# Substitutions in a minibinder against a Burkholderiales PH domain-containing protein

Target, a PH domain-containing protein from Burkholderiales: MGPPPFVFTATDGRVEGPAFSAAFQLLSTLIVGGCAAWMLQLWSSGALGSGRTTGVGWFLAGLALMGWTWIAILRSRTRIDAEGLHQRWIWDKHMAFDDLAYAKLIRVPGLDWLIAPRLYVRTLMGKFNVFYGATPALVQDFERLVRELREFRRM

Starting binder, 67 residues: QFHELLFLFFQPVIVDILVEIRNIFGPGSREILREFRDFFRRYFGDLFERVMPPDFDILLDDDDDDD

Here is the predicted structure of the unmutated complex.
Amino acid sequence: MGPPPFVFTATDGRVEGPAFSAAFQLLSTLIVGGCAAWMLQLWSSGALGSGRTTGVGWFLAGLALMGWTWIAILRSRTRIDAEGLHQRWIWDKHMAFDDLAYAKLIRVPGLDWLIAPRLYVRTLMGKFNVFYGATPALVQDFERLVRELREFRRM
Amino acid sequence: QFHELLFLFFQPVIVDILVEIRNIFGPGSREILREFRDFFRRYFGDLFERVMPPDFDILLDDDDDDD
Repeated sequence: MGPPPFVFTATDGRVEGPAFSAAFQLLSTLIVGGCAAWMLQLWSSGALGSGRTTGVGWFLAGLALMGWTWIAILRSRTRIDAEGLHQRWIWDKHMAFDDLAYAKLIRVPGLDWLIAPRLYVRTLMGKFNVFYGATPALVQDFERLVRELREFRRM
Repeated sequence: QFHELLFLFFQPVIVDILVEIRNIFGPGSREILREFRDFFRRYFGDLFERVMPPDFDILLDDDDDDD
């Protein structure tokens, strides 16, 4: 039998919520909406024909990238359950608790309301992952996870 | 300024990409990550310094052998 695995129990067995704060989702919506409104204003005024075709193409490509990212932000979910840490936004992320070697929670002082805390984890094999969590329940469980893992690995 | 708003908007994408770079190239990615840090510090200044140095500290820290 190898060393005992690390085990973590989420509050009420399962905690789930958006990865990004409501303020960040609103900010992202305003940024994307503002850029889209700018493009529409240029089109309706006829100004799009005055620039280089390449410049318009890059603006459209950038707007498409922003829109894709914006939808990912709005649809994002982070979950902590018995199986581990799960997150879906740009791509699916998954981390089992028995793989965890290291965890650290990053906060931005004074901007917690906008920039959600993020949890860095590192596996026993040396791979990193990052999990965002915007709800108080997610943050509380992230803090508990960091504390419990530190105590588990100290010995 | 508009470039600062774009930084905040894309900041989580940047973090995920940096993590993947570190995972793909391992410790060999440290020079690439330092170049990204210097680039972001140069162009985003004070906003970068408030938001992202801990991310780079974690990904660049090579004295973190498994204890």

The target site has two parts. Helices supply a hydrophobic patch around I31, V32 and M66, while strands and loops mix aromatic residues (W89, Y120, F128, Y132) with basic ones (K93, K104, R118, R122). The binder's helix 1 spans both parts, and its helix 3 lies against the strands and loops.

Nothing here is measured: all structures and effects on binding are a model's predictions. Each candidate is built from and compared with the reference, the best design so far.

## Candidate 1: M52L and P54E

In helix 3, M52 grazes target R118 and P54 rests on target I106. Predicted affinity is about unchanged, so neither substitution is kept. L52 and E54 make the same contacts as their predecessors.

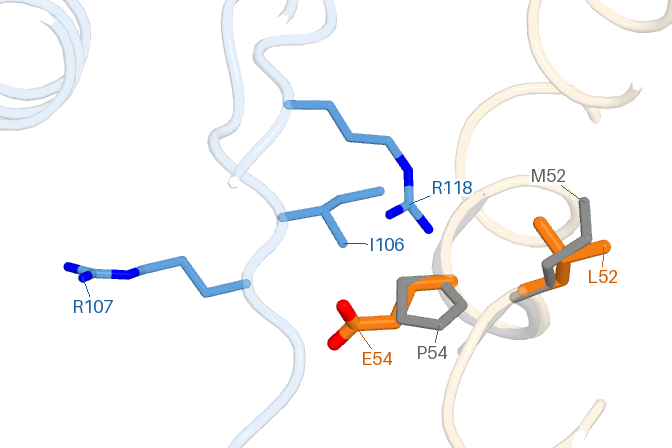
P54E and M52L near target I106, R107 and R118, with old side chains gray, new ones orange and target residues blue. Dashes in these pictures mark polar contacts in a single prediction; the text follows the consensus of the predictions, so the two can differ.

## Candidate 2: F9L, V15I and D64E

In helix 1, F9 sits among target S28, V32, M66, T69 and W70, and V15 meets target V130. Loop residue D64 has no steady partner. The set is predicted to be harmless but is not adopted. L9 trades target V32 and W70 for I31, and I15 adds target R118. Leucine probably preserves enough hydrophobic contact.

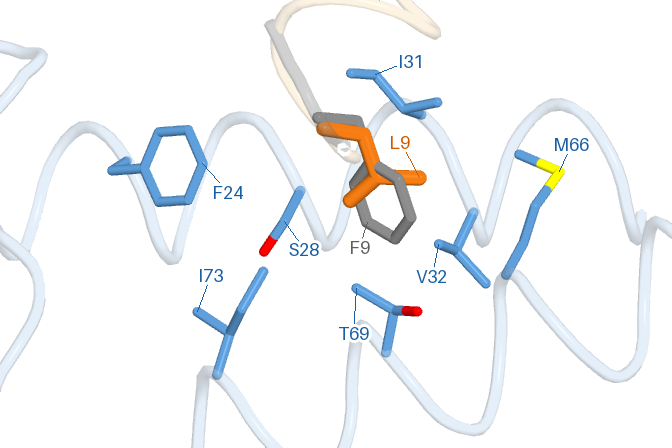
F9L among target S28, I31, V32, M66 and T69.

## Candidate 3: L8K, F9S and N23H

Along helix 1, L8 brushes target F24, L27, L114 and I115, F9 fills the helical patch, and N23 hydrogen-bonds with target K127 and F128. The candidate is predicted to bind far worse. The model cannot place it confidently, so no new contacts can be read. Putting polar groups against a hydrophobic surface is one plausible cause.

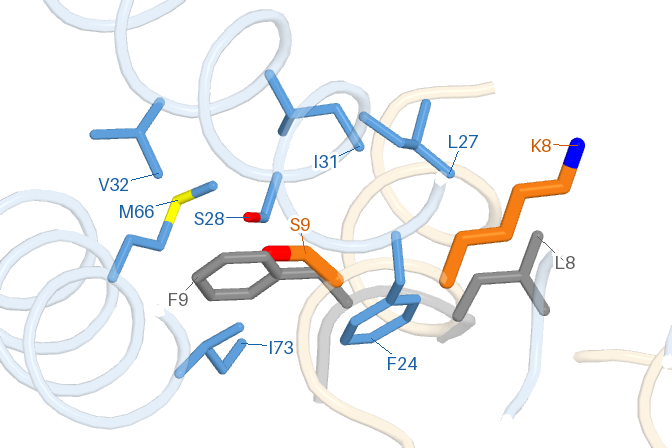
F9S and L8K near target F24, L27, I31 and M66.

## Candidate 4: D16F and I58L

D16 in helix 1 hydrogen-bonds to target W89 and Y132 and forms a salt bridge with K93. I58 in helix 3 touches target K104, I106, Y120 and F128. The prediction is about level, and the reference stays. F16 gives up the polar bonds and lies against target W91, while L58 exchanges target I106 for Y102. A new hydrogen bond from binder Q11 to target Y132 may compensate.

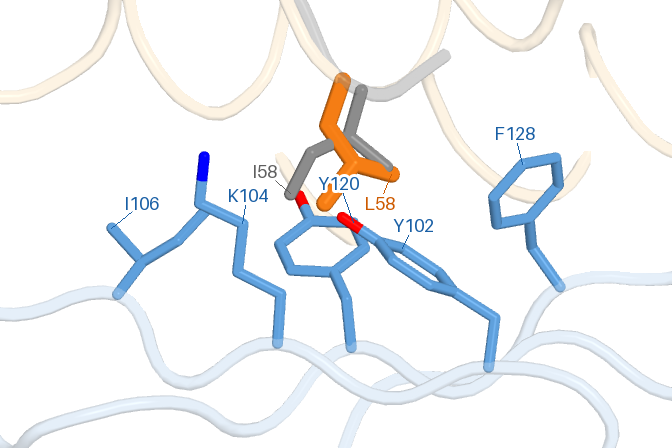
I58L beside target Y102, K104, I106, Y120 and F128.

## Candidate 5: L6V, P12S and R22K

In helix 1, L6 touches target M66, P12 nestles among target F20, F24, W89 and Y132, and R22 meets target F128. Predicted binding hardly moves, and nothing is kept. V6 loses M66 and S12 loses F24, while K22 retains F128. Extra packing by binder L8, F9 and D16 may balance the losses.

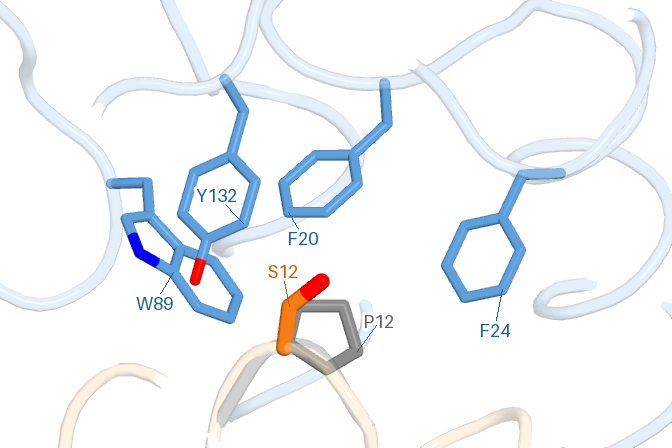
P12S among target F20, F24, W89 and Y132.

## Candidate 6: R50L, D55P and I58L

In helix 3, R50 hydrogen-bonds to the backbone of target P109. D55 forms a salt bridge with target R118 and a hydrogen bond with Y120, a ring that binder I58 also touches. This candidate comes out behind in the prediction. All those bonds disappear: L50 lies against target V108 and L111, and P55 and L58 touch only Y120. Proline may also distort the helix, though its share is not isolated.

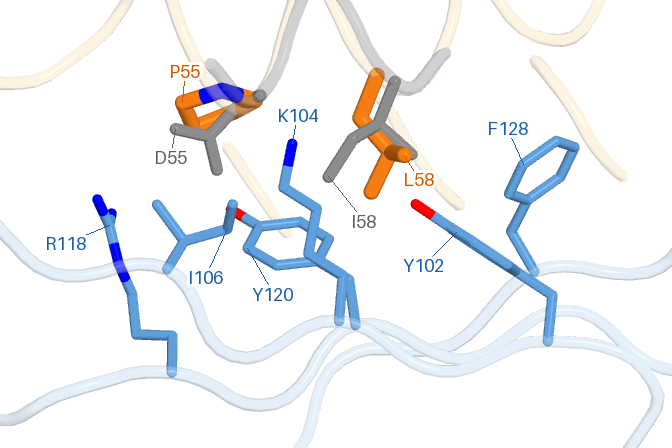
I58L and D55P near target R118, Y120 and F128.

## Candidate 7: F9I, N23Y and D55E

F9 occupies the helical patch, N23 holds target K127 and F128, and D55 pairs with target R118. Predicted affinity is far lower. No reliable bound arrangement emerges, so contacts cannot explain the loss. Disturbing separate anchors at once may be too much.

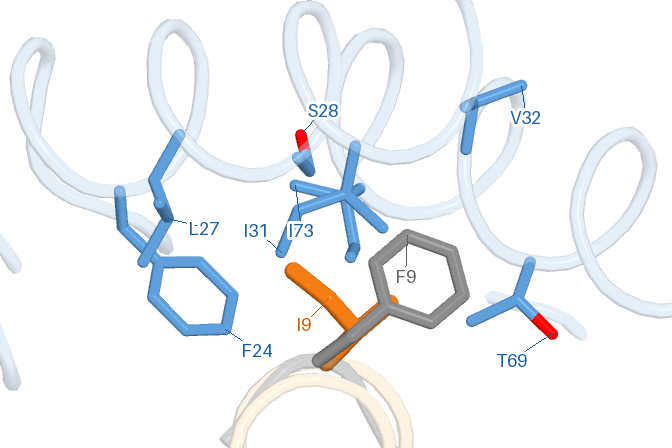
F9I near target S28, I31, V32, T69 and I73.

## Candidate 8: V15I

V15 rests against target V130. Alone, the substitution is predicted to be harmless, and the reference keeps valine. I15 again reaches target R118, so an added contact need not bring a gain.

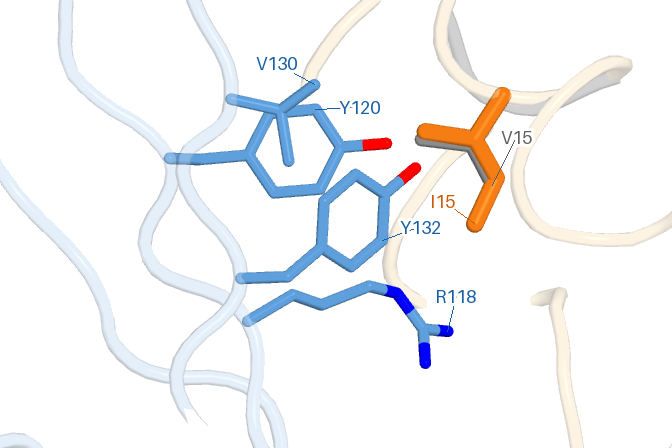
V15I beside target R118, Y120, V130 and Y132.

## Candidate 9: P54E

P54 contacts target I106 from helix 3. Predicted affinity is higher, and this becomes the reference. E54 still touches I106, so contacts do not explain the gain. Glutamate may suit the helix and the basic surroundings better than proline. In candidate 1, M52L apparently cancels the benefit.

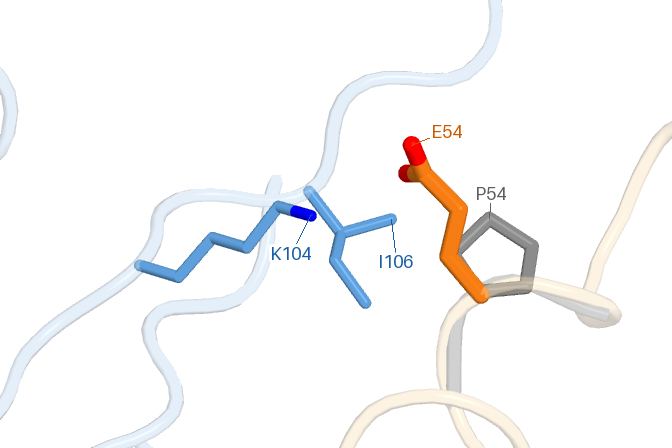
P54E beside target K104 and I106.

## Candidate 10: R22H and D62P

R22 leans on target F128, while D62, in the terminal loop, has no lasting contact. The pair comes out ahead in the prediction and is carried forward. Both H22 and P62 meet F128, although binder N23 no longer packs against it. Proline may help cover this ring and steady the loop, but either substitution could be responsible.

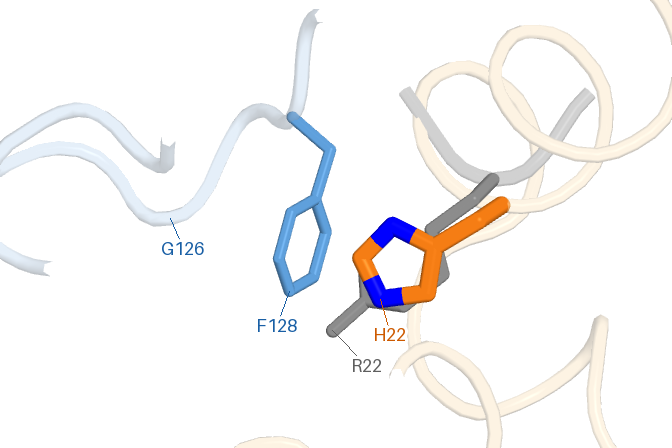
R22H beside target G126 and F128.

## Candidate 11: L5W, D55W and D65F

L5 in helix 1 touches target I31, D55 bonds to target R118 and Y120, and loop residue D65 skims target Y102. By the model, this candidate is far less likely to bind. W5 adds target L27 and F65 spreads across the strands, including target Y102, K104 and R122, but W55 loses the polar bonds. The added hydrophobic contact seemingly cannot replace them.

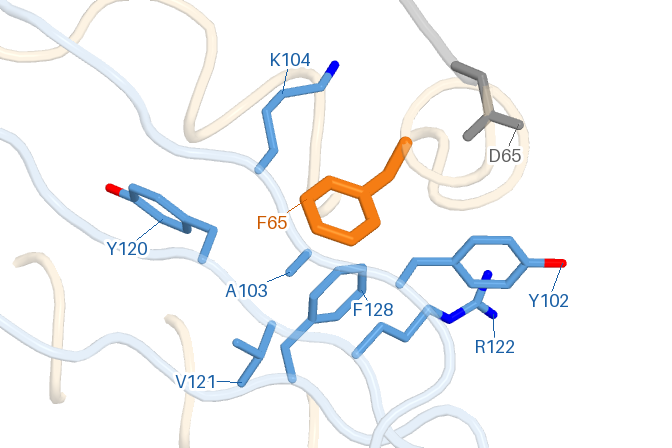
D65F near target Y102, K104, Y120, R122 and F128, with the old binder laid onto the new pose.

## Candidate 12: E4F, I58L and D66H

E4 in helix 1 has no steady partner, I58 touches target K104, I106, Y120 and F128, and loop residue D66 grazes target K104 and R150. The set is predicted to be helpful and enters the reference. L58 contacts target Y102, Y120 and F128, while F4 and H66 make no stable contact. The cause is unclear, especially since I58L brings no evident gain in candidates 4 and 6.

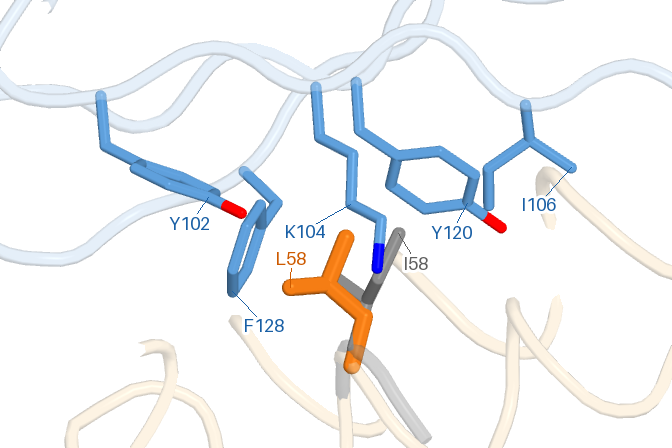
I58L among target Y102, K104, I106, Y120 and F128.

## Candidate 13: V15G

V15 covers target V130. The candidate is predicted to bind worse. G15 only skims target Y120, V130 and Y132. Since isoleucine is tolerated, this position probably needs hydrophobic bulk, and glycine may also loosen the helix.

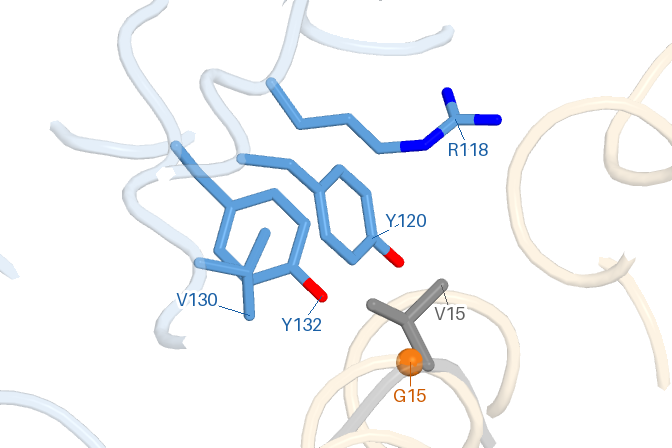
V15G near target Y120, V130 and Y132.

## Candidate 14: F2L, F9L and D55S

F2 in helix 1 touches target C35, F9 fills the helical patch, and D55 pairs with target R118. Predicted affinity is much lower. L2 scarcely reaches C35, and L9 loses target W70 and I73. S55 hydrogen-bonds to target R118 and Y120 but cannot form a salt bridge. As candidate 2 tolerates F9L, suspicion falls on the missing charge, though F2L may contribute.

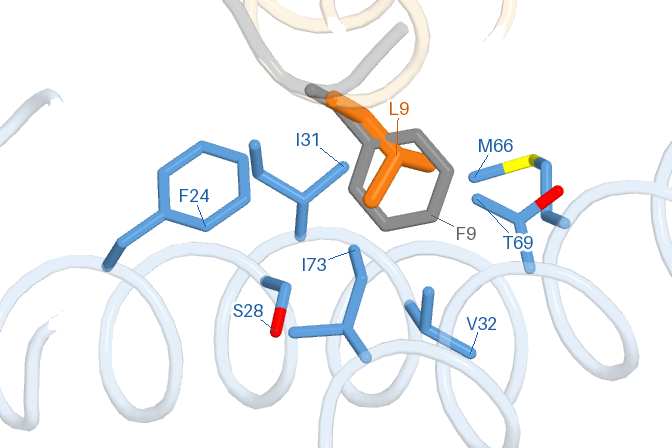
F9L near target I31, V32, M66, T69 and I73.

## Candidate 15: Q11R, R50Y and P62Q

In the reference, Q11 in helix 1 hydrogen-bonds to target Y132, R50 to target P109, and the P62 backbone to target R122. The prediction puts this candidate behind. Y50 and Q62 still bond to those partners, but R11 sits close to target R118, and binder D63 loses a salt bridge with R122. Repulsion between arginines and the lost bridge are plausible causes.

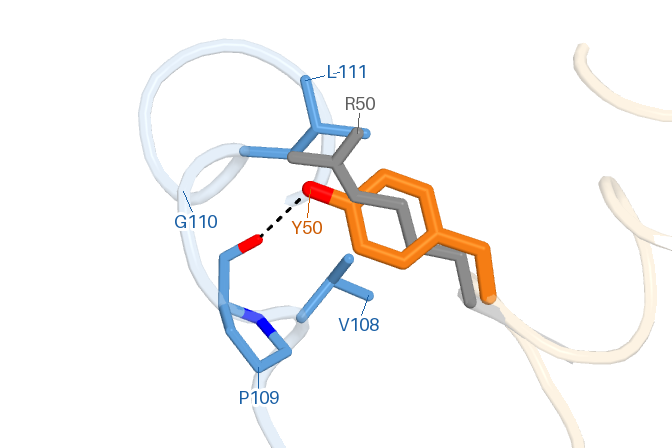
R50Y beside target V108, P109, G110 and L111.

## Candidate 16: F10V

F10 in helix 1 lies on target L65, M66 and T69. Predicted affinity is about the same, and the reference stands. V10 has no steady contact, which suggests that this part of the patch contributes little.

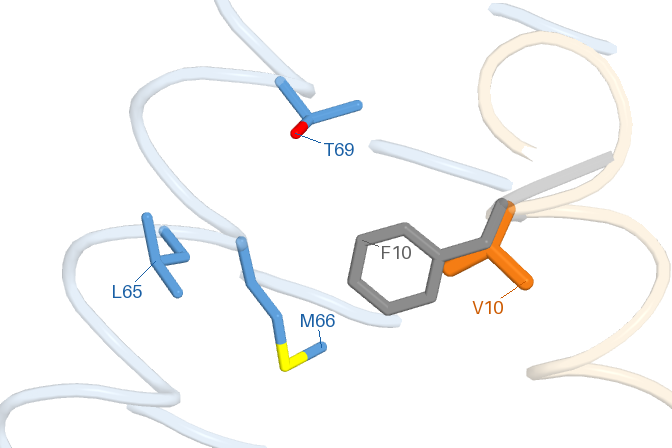
F10V near target L65, M66 and T69.

## Candidate 17: L6Q and L8M

L6 touches target M66, and L8 lightly brushes target F24, L27 and I115. The pair is predicted to be harmful. M8 settles against target L27, L114 and I115, but Q6 disengages, and binder F2, F9 and F10 lose some packing. Candidate 5 loses the M66 contact without a net cost, so glutamine's polarity or a shift caused by methionine is a likelier reason.

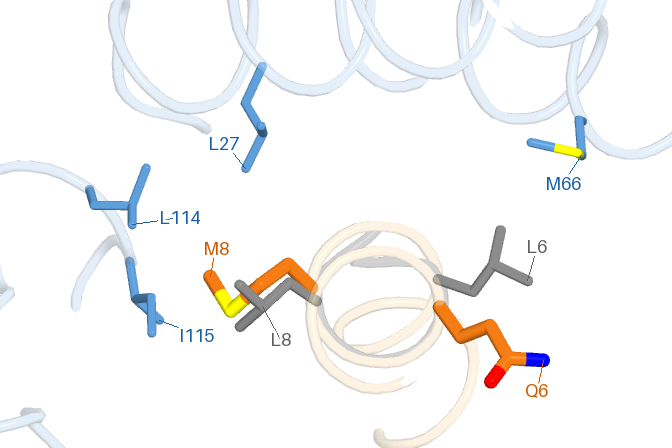
L8M and L6Q near target L27, M66, L114 and I115.

## The final design

Candidate 12 is the best overall: QFHFLLFLFFQPVIVDILVEIHNIFGPGSREILREFRDFFRRYFGDLFERVMPEDFDLLLDPDDDHD

It carries E4F, R22H, P54E, I58L, D62P and D66H. It is predicted to bind far better than the start, with a confidently modelled interface.

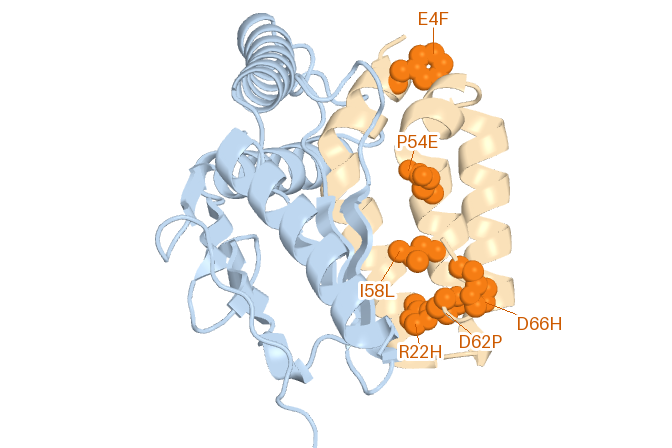
The final complex, with the target pale blue, the binder pale orange and side chains that differ from the start as orange spheres.

## What this target wants from a binder

On binder helix 1, the predictions favor a sizeable hydrophobic residue at position 9 for the target's helical patch, and valine or isoleucine at 15 against target V130. Binder N23 is worth keeping for its hydrogen bonds, although it is never tested alone. Position 10 tolerates valine, and 12 and 16 accept change in the combinations tried.

On helix 3, they favor glutamate over proline at 54 and aspartate at 55, facing target R118 and Y120. Every candidate that replaces D55 falls behind, though always alongside other substitutions. Binder V19, H22, L58, L59 and P62 cover the aromatic surface around target Y120 and F128, and binder D63 pairs with target R122.

The predictions argue against glycine at 15 and, less directly, against polar residues at 6, 8 and 9, positive charge near target R118, and giving up the D55 salt bridge for hydrophobic bulk.